Engineer: Which surface does this minibinder cover? The target is D-aminoacyl-tRNA deacylase from Methanococcales: MDYLLISSETDPASQNLKKHVENYGYSVFNIEKKSTQTNYSEFPQSEMYIFLSKHASESKKPTLTVHTPGNLTDDNSHGGNPEEISPCNPVFNTLMLQNMNKYNEMEEYKELGFDVSFEVLHHGPTDLKAPSAFVEIGSSEEQWQIDDAAEIITNSLIDTLNSIQNSEYDEKEKIIGIGGGHYSPKFTKLALREEYYVGYLTPKHAKLSENILNQLTSKQEFDFIGIDWKGLYGEDKRKYVEFFDENDISWQRV

The 64-residue starting binder is: MEDNYELYAIGDDPILLIDDPLVYLNGKLYPMEGQKELVKLFTKKGKKITRKEYEKLYEAINKR

Analyst: Mostly loops, rich in histidines and dotted with charged side chains, along with a few helix and strand residues. All structures and outcomes here are predicted, and none is measured.

Engineer: Does N62->Y, in the binder's second helix, do anything to binding at all?

Analyst: Yes, it weakens predicted binding. Neither the start nor the mutant has a reliable placement on the target, so contacts can't say why. The start remains the running best.

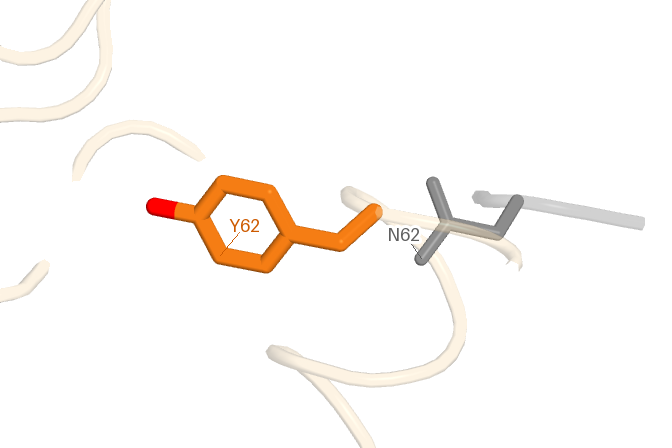
N62->Y is overlaid with the old side chain gray and the new one orange, and no target residue, blue in these close-ups, is near enough to draw. Only one of the repeated predictions is pictured each time, with dashes for its possible hydrogen bonds; only those that persist from model to model count as bonds in the text.

Engineer: How does Y24->I + M32->R look for binding?

Analyst: Poor; modelled binding deteriorates. The binder's third strand loses an aromatic ring and its first helix gains a charge. Docking stays uncertain, and the blame can't be divided.

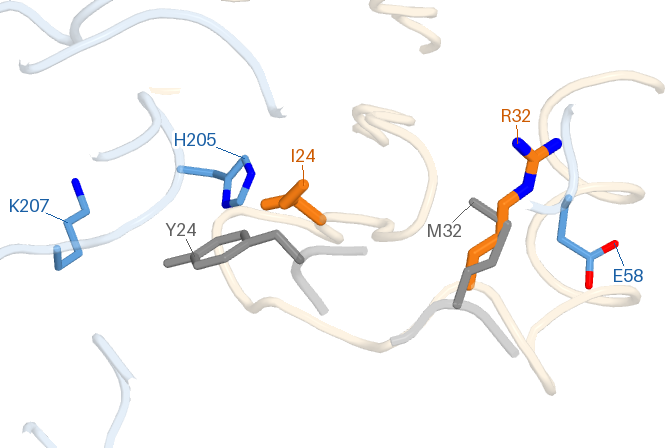
Y24->I + M32->R is shown with target E58, H205 and K207.

Engineer: Give me a call on D19->M: keep, cut, or indifferent?

Analyst: Cut; predicted binding worsens. A hydrophobic chain replaces a short acid on the binder's second strand, with no trustworthy pose to explain the loss.

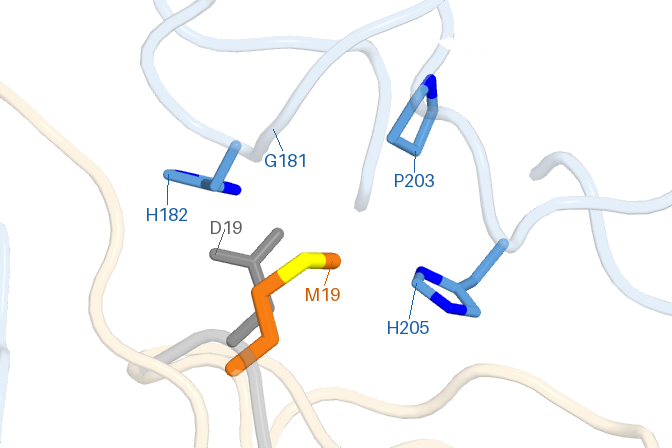
D19->M is shown with target G181, H182, P203 and H205.

Engineer: Tighter or looser binding after Y54->Q?

Analyst: Neither, really, in the predictions. Trading a ring for an amide on the second helix leaves the binder's placement unresolved, so the start stands.

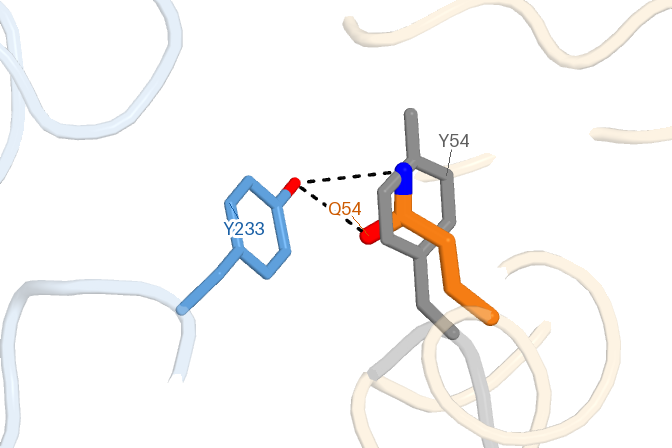
Y54->Q appears beside target Y233.

Engineer: Does L29->Q do anything to binding?

Analyst: Yes, it greatly strengthens predicted binding. The binder now takes a definite pose, with Q29, on its fourth strand, lying against target T73 and H78 and hydrogen bonding to the backbone of target H122. Leucine's side chain can't make that bond, so the amide plausibly anchors the binder in this polar patch. This mutant becomes the running best.

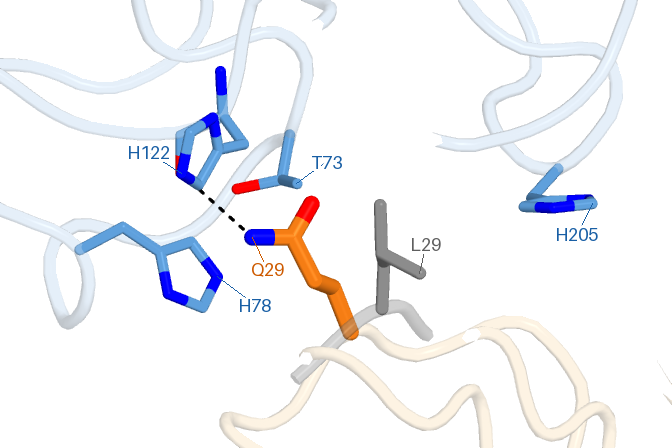
L29->Q is shown with target T73, H78, H122 and H205.

Engineer: How does L22->I look?

Analyst: Very poor; computed binding deteriorates sharply. L22, on the binder's third strand, rests against target H122, and with isoleucine the pose becomes unreliable. Isoleucine branches right beside the backbone, which may fit badly here despite its similar size. The substitution is dropped.

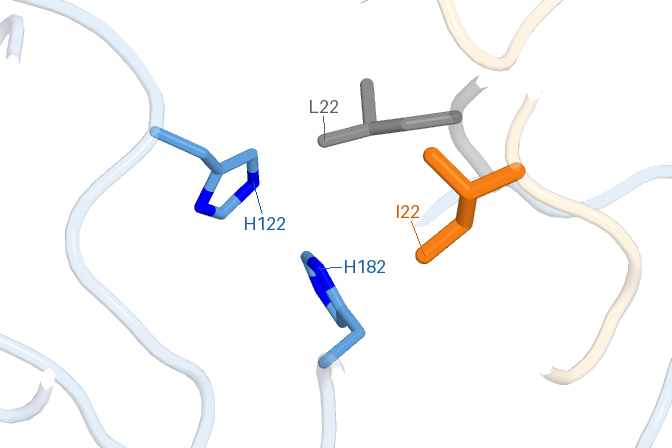
L22->I appears with target H122 and H182.

Engineer: Keep, cut, or indifferent on T43->R?

Analyst: Cut; predicted binding is far worse. T43, on the binder's first helix, has no consistent contact with the target, yet the mutant no longer docks convincingly. The contacts don't explain it.

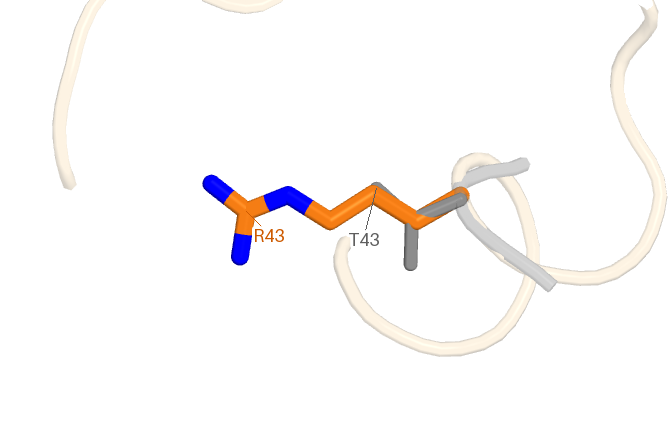
T43->R is overlaid on the earlier pose, with no target residue near enough to draw.

Engineer: Tighter or looser after Q29->H?

Analyst: Much looser, as modelled. Histidine only grazes target T73, H78 and H122, and glutamine's hydrogen bond is gone. Elsewhere, binder Y5 leaves target K204, and binder R51 loses its bond to the backbone of target K230. A rigid ring probably can't reach where the flexible amide does. The binder keeps Q29.

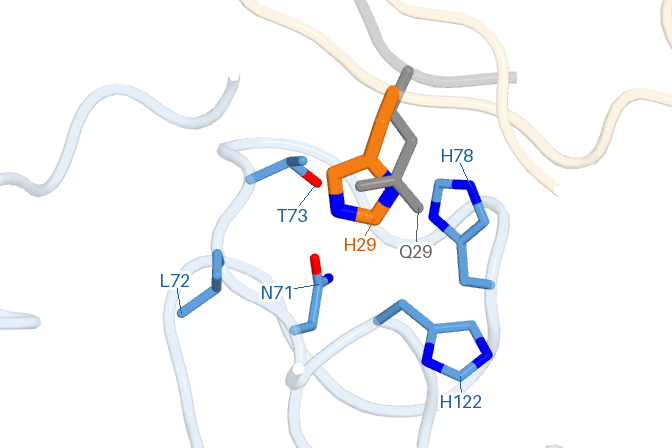
Q29->H is shown with target residues including T73, H78 and H122.

Engineer: Does P21->A + R51->P affect binding at all?

Analyst: Yes, it severely weakens predicted binding. The binder's loop residue P21 nestles against target H55, S57, H182 and Y183, while its R51 touches target Y233 and bonds to the target backbone at K230 and L232. The mutant has no dependable pose. Alanine may fill too little space, or proline may distort the second helix; the pair can't tell us which. Both are dropped.

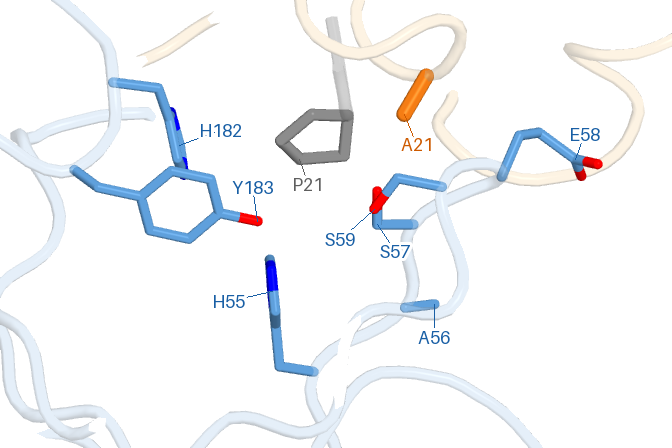
P21->A is shown with target residues including H55, S57, H182 and Y183.

Engineer: How does L17->V + T43->R look for binding?

Analyst: Promising: predicted binding improves. Binder V17, on the second strand, touches target H205 as leucine does, and binder R43 gains a salt bridge to target E58. Binder Y24 picks up target P203 and A206, and binder G27 bonds backbone to backbone with target K207, though binder P21 and Q29 lose touch with target Y183 and H78, respectively.

Since T43->R alone does badly, the smaller valine may let the binder settle where arginine becomes useful. No mutant shows valine alone, and both substitutions enter the running best.

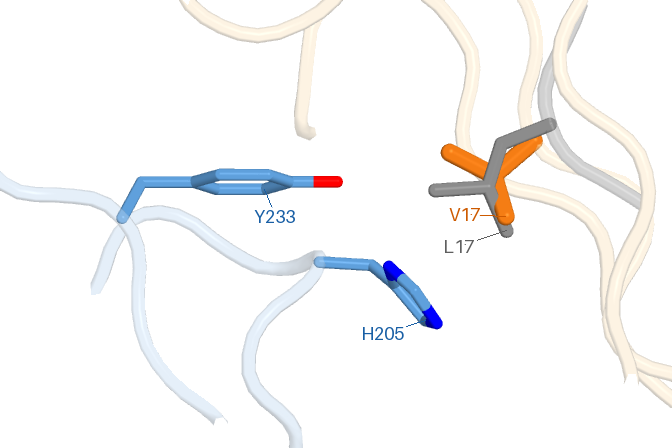
L17->V appears with target H205 and Y233.

Engineer: What's your call on R64->D?

Analyst: Indifferent; computed binding is flat. The binder's last residue only brushes target K207 as arginine, and K207 and K239 as aspartate, probably too lightly for charge to matter. Arginine stays.

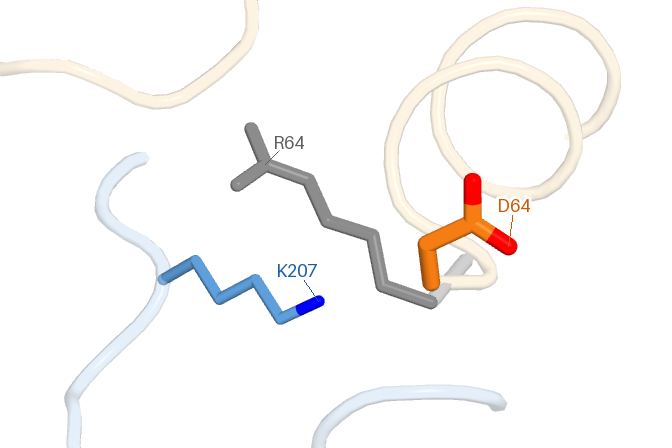
R64->D appears beside target K207.

Engineer: Tighter or looser after Y58->D?

Analyst: Neither, by prediction. On the binder's second helix, tyrosine lies against target Y233 and D236 and hydrogen bonds to the latter. Aspartate instead forms a salt bridge with target K207 but sits near the like charge of target D236, and binder E59 loses its hold on target E235. Gains and losses may cancel, and tyrosine stays.

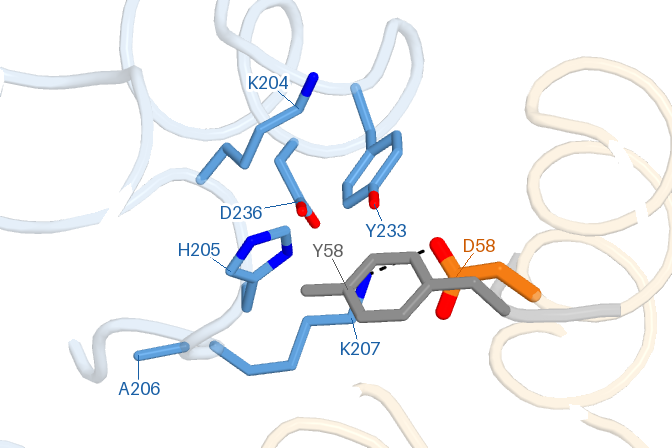
Y58->D is shown with target residues including K207, Y233 and D236.

Engineer: Does Y24->V do anything to binding?

Analyst: Yes, it weakens modelled binding a great deal. The binder's tyrosine spans target P203, H205 and A206, and with valine no clear pose remains. A short, branched side chain probably can't cover that patch. The earlier pair containing Y24->I fits this reading without proving it. Tyrosine is retained.

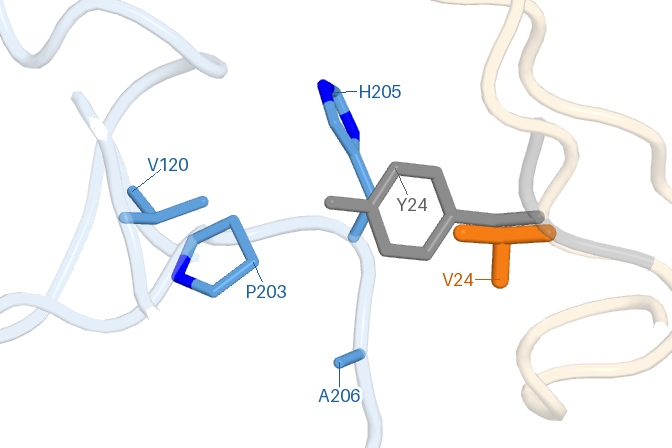
Y24->V is overlaid on the earlier pose with target V120, P203, H205 and A206.

Engineer: How does L22->N look?

Analyst: Promising: expected binding improves. Asparagine keeps the contact with target H122 and replaces leucine's packing against target H182 with a hydrogen bond. That comes despite binder D20 losing a bond to target S59 and binder E59 losing its grip on target E235. Like leucine, asparagine branches one carbon farther out than isoleucine, so it may preserve the fit while offering histidine a polar partner. It joins the running best.

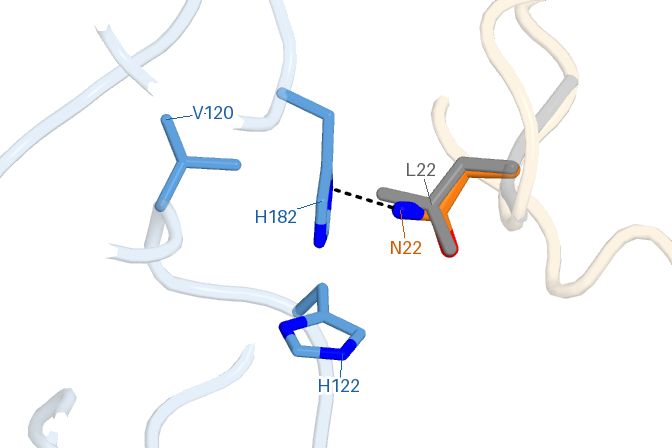
L22->N is shown with target V120, H122 and H182.

Engineer: Keep, cut, or indifferent on D3->E + R51->E?

Analyst: Indifferent; predicted binding is flat. Binder E3, in a loop, retains aspartate's contacts with target G181 and P185 and adds G180. Binder E51 turns a like-charge encounter with target K204 into a salt bridge, but gives up the bond to the backbone of target K230. Binder D19 also loses its bond to target H205. It looks like an even trade, and neither substitution is carried forward.

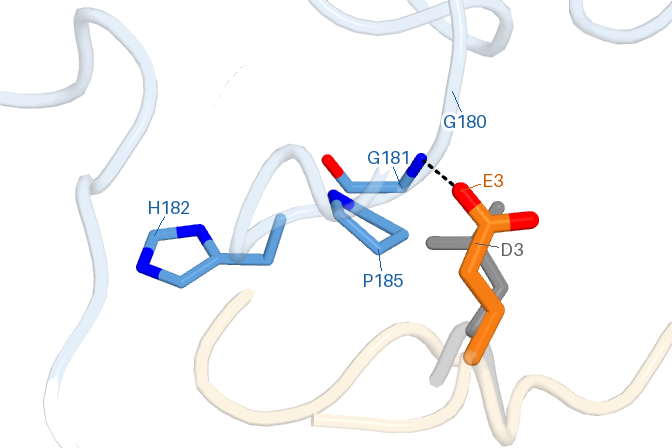
D3->E appears with target G180, G181, H182 and P185.

Engineer: Tighter or looser after D20->E?

Analyst: Looser, as computed. Either acid in this binder loop bonds to the backbone of target E58 and S59. Glutamate adds a bond to target S57, but brings its charge near target E58, while binder P21 loses contact with target S57. The extra length seems to cost more than it gains, so aspartate stays.

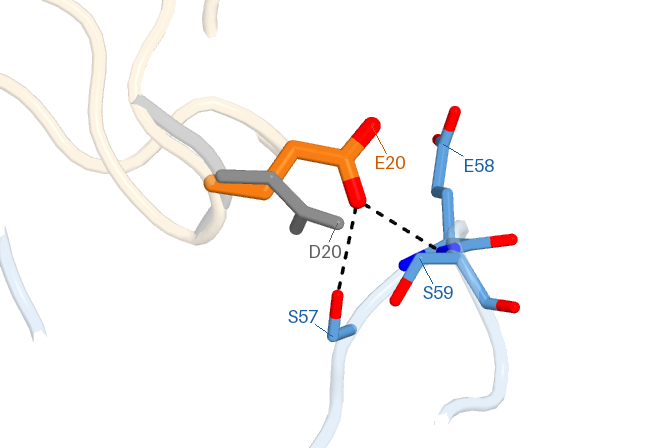
D20->E is shown with target S57, E58 and S59.

Engineer: Which design comes out best overall?

Analyst: The one carrying L17->V + L22->N + L29->Q + T43->R. It is predicted to bind far better than the start, with a confidently modelled interface: MEDNYELYAIGDDPILVIDDPNVYLNGKQYPMEGQKELVKLFRKKGKKITRKEYEKLYEAINKR

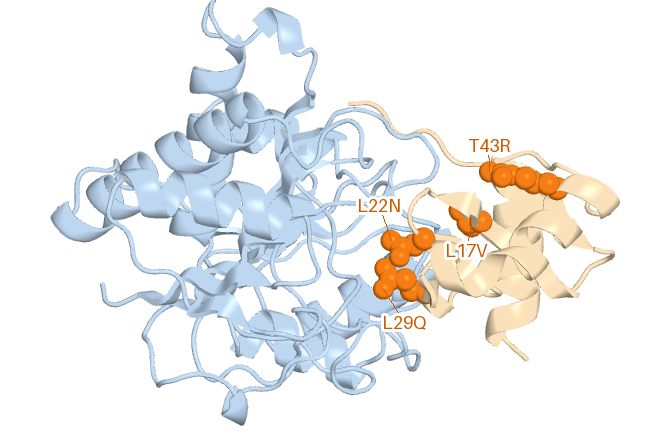
The whole final complex shows the target in pale blue and the binder in pale orange, with side chains that differ from the start as orange spheres.

Engineer: So what does this target want from a binder?

Analyst: The predictions favor amides facing the histidine-rich loops. In the final design, binder Q29 bonds to target T73 and the backbone of L121, binder N22 bonds to target H182, and both lean on target H122. They also favor an aromatic ring at binder position 24, covering target P203, H205 and A206.

Around target E58, they favor a short acid at binder position 20, and arginine at 43 when valine occupies 17. Binder D19 and P21 look worth preserving against target H182, though proline's role isn't isolated. Binder positions 58 and 64 tolerate aspartate without benefit.

On the binder, they argue against isoleucine at 22, a small branched residue at 24, leucine or histidine at 29, a longer acid at 20, and arginine at 43 on its own. A new salt bridge that displaces existing contacts brings no predicted gain at the binder's second helix.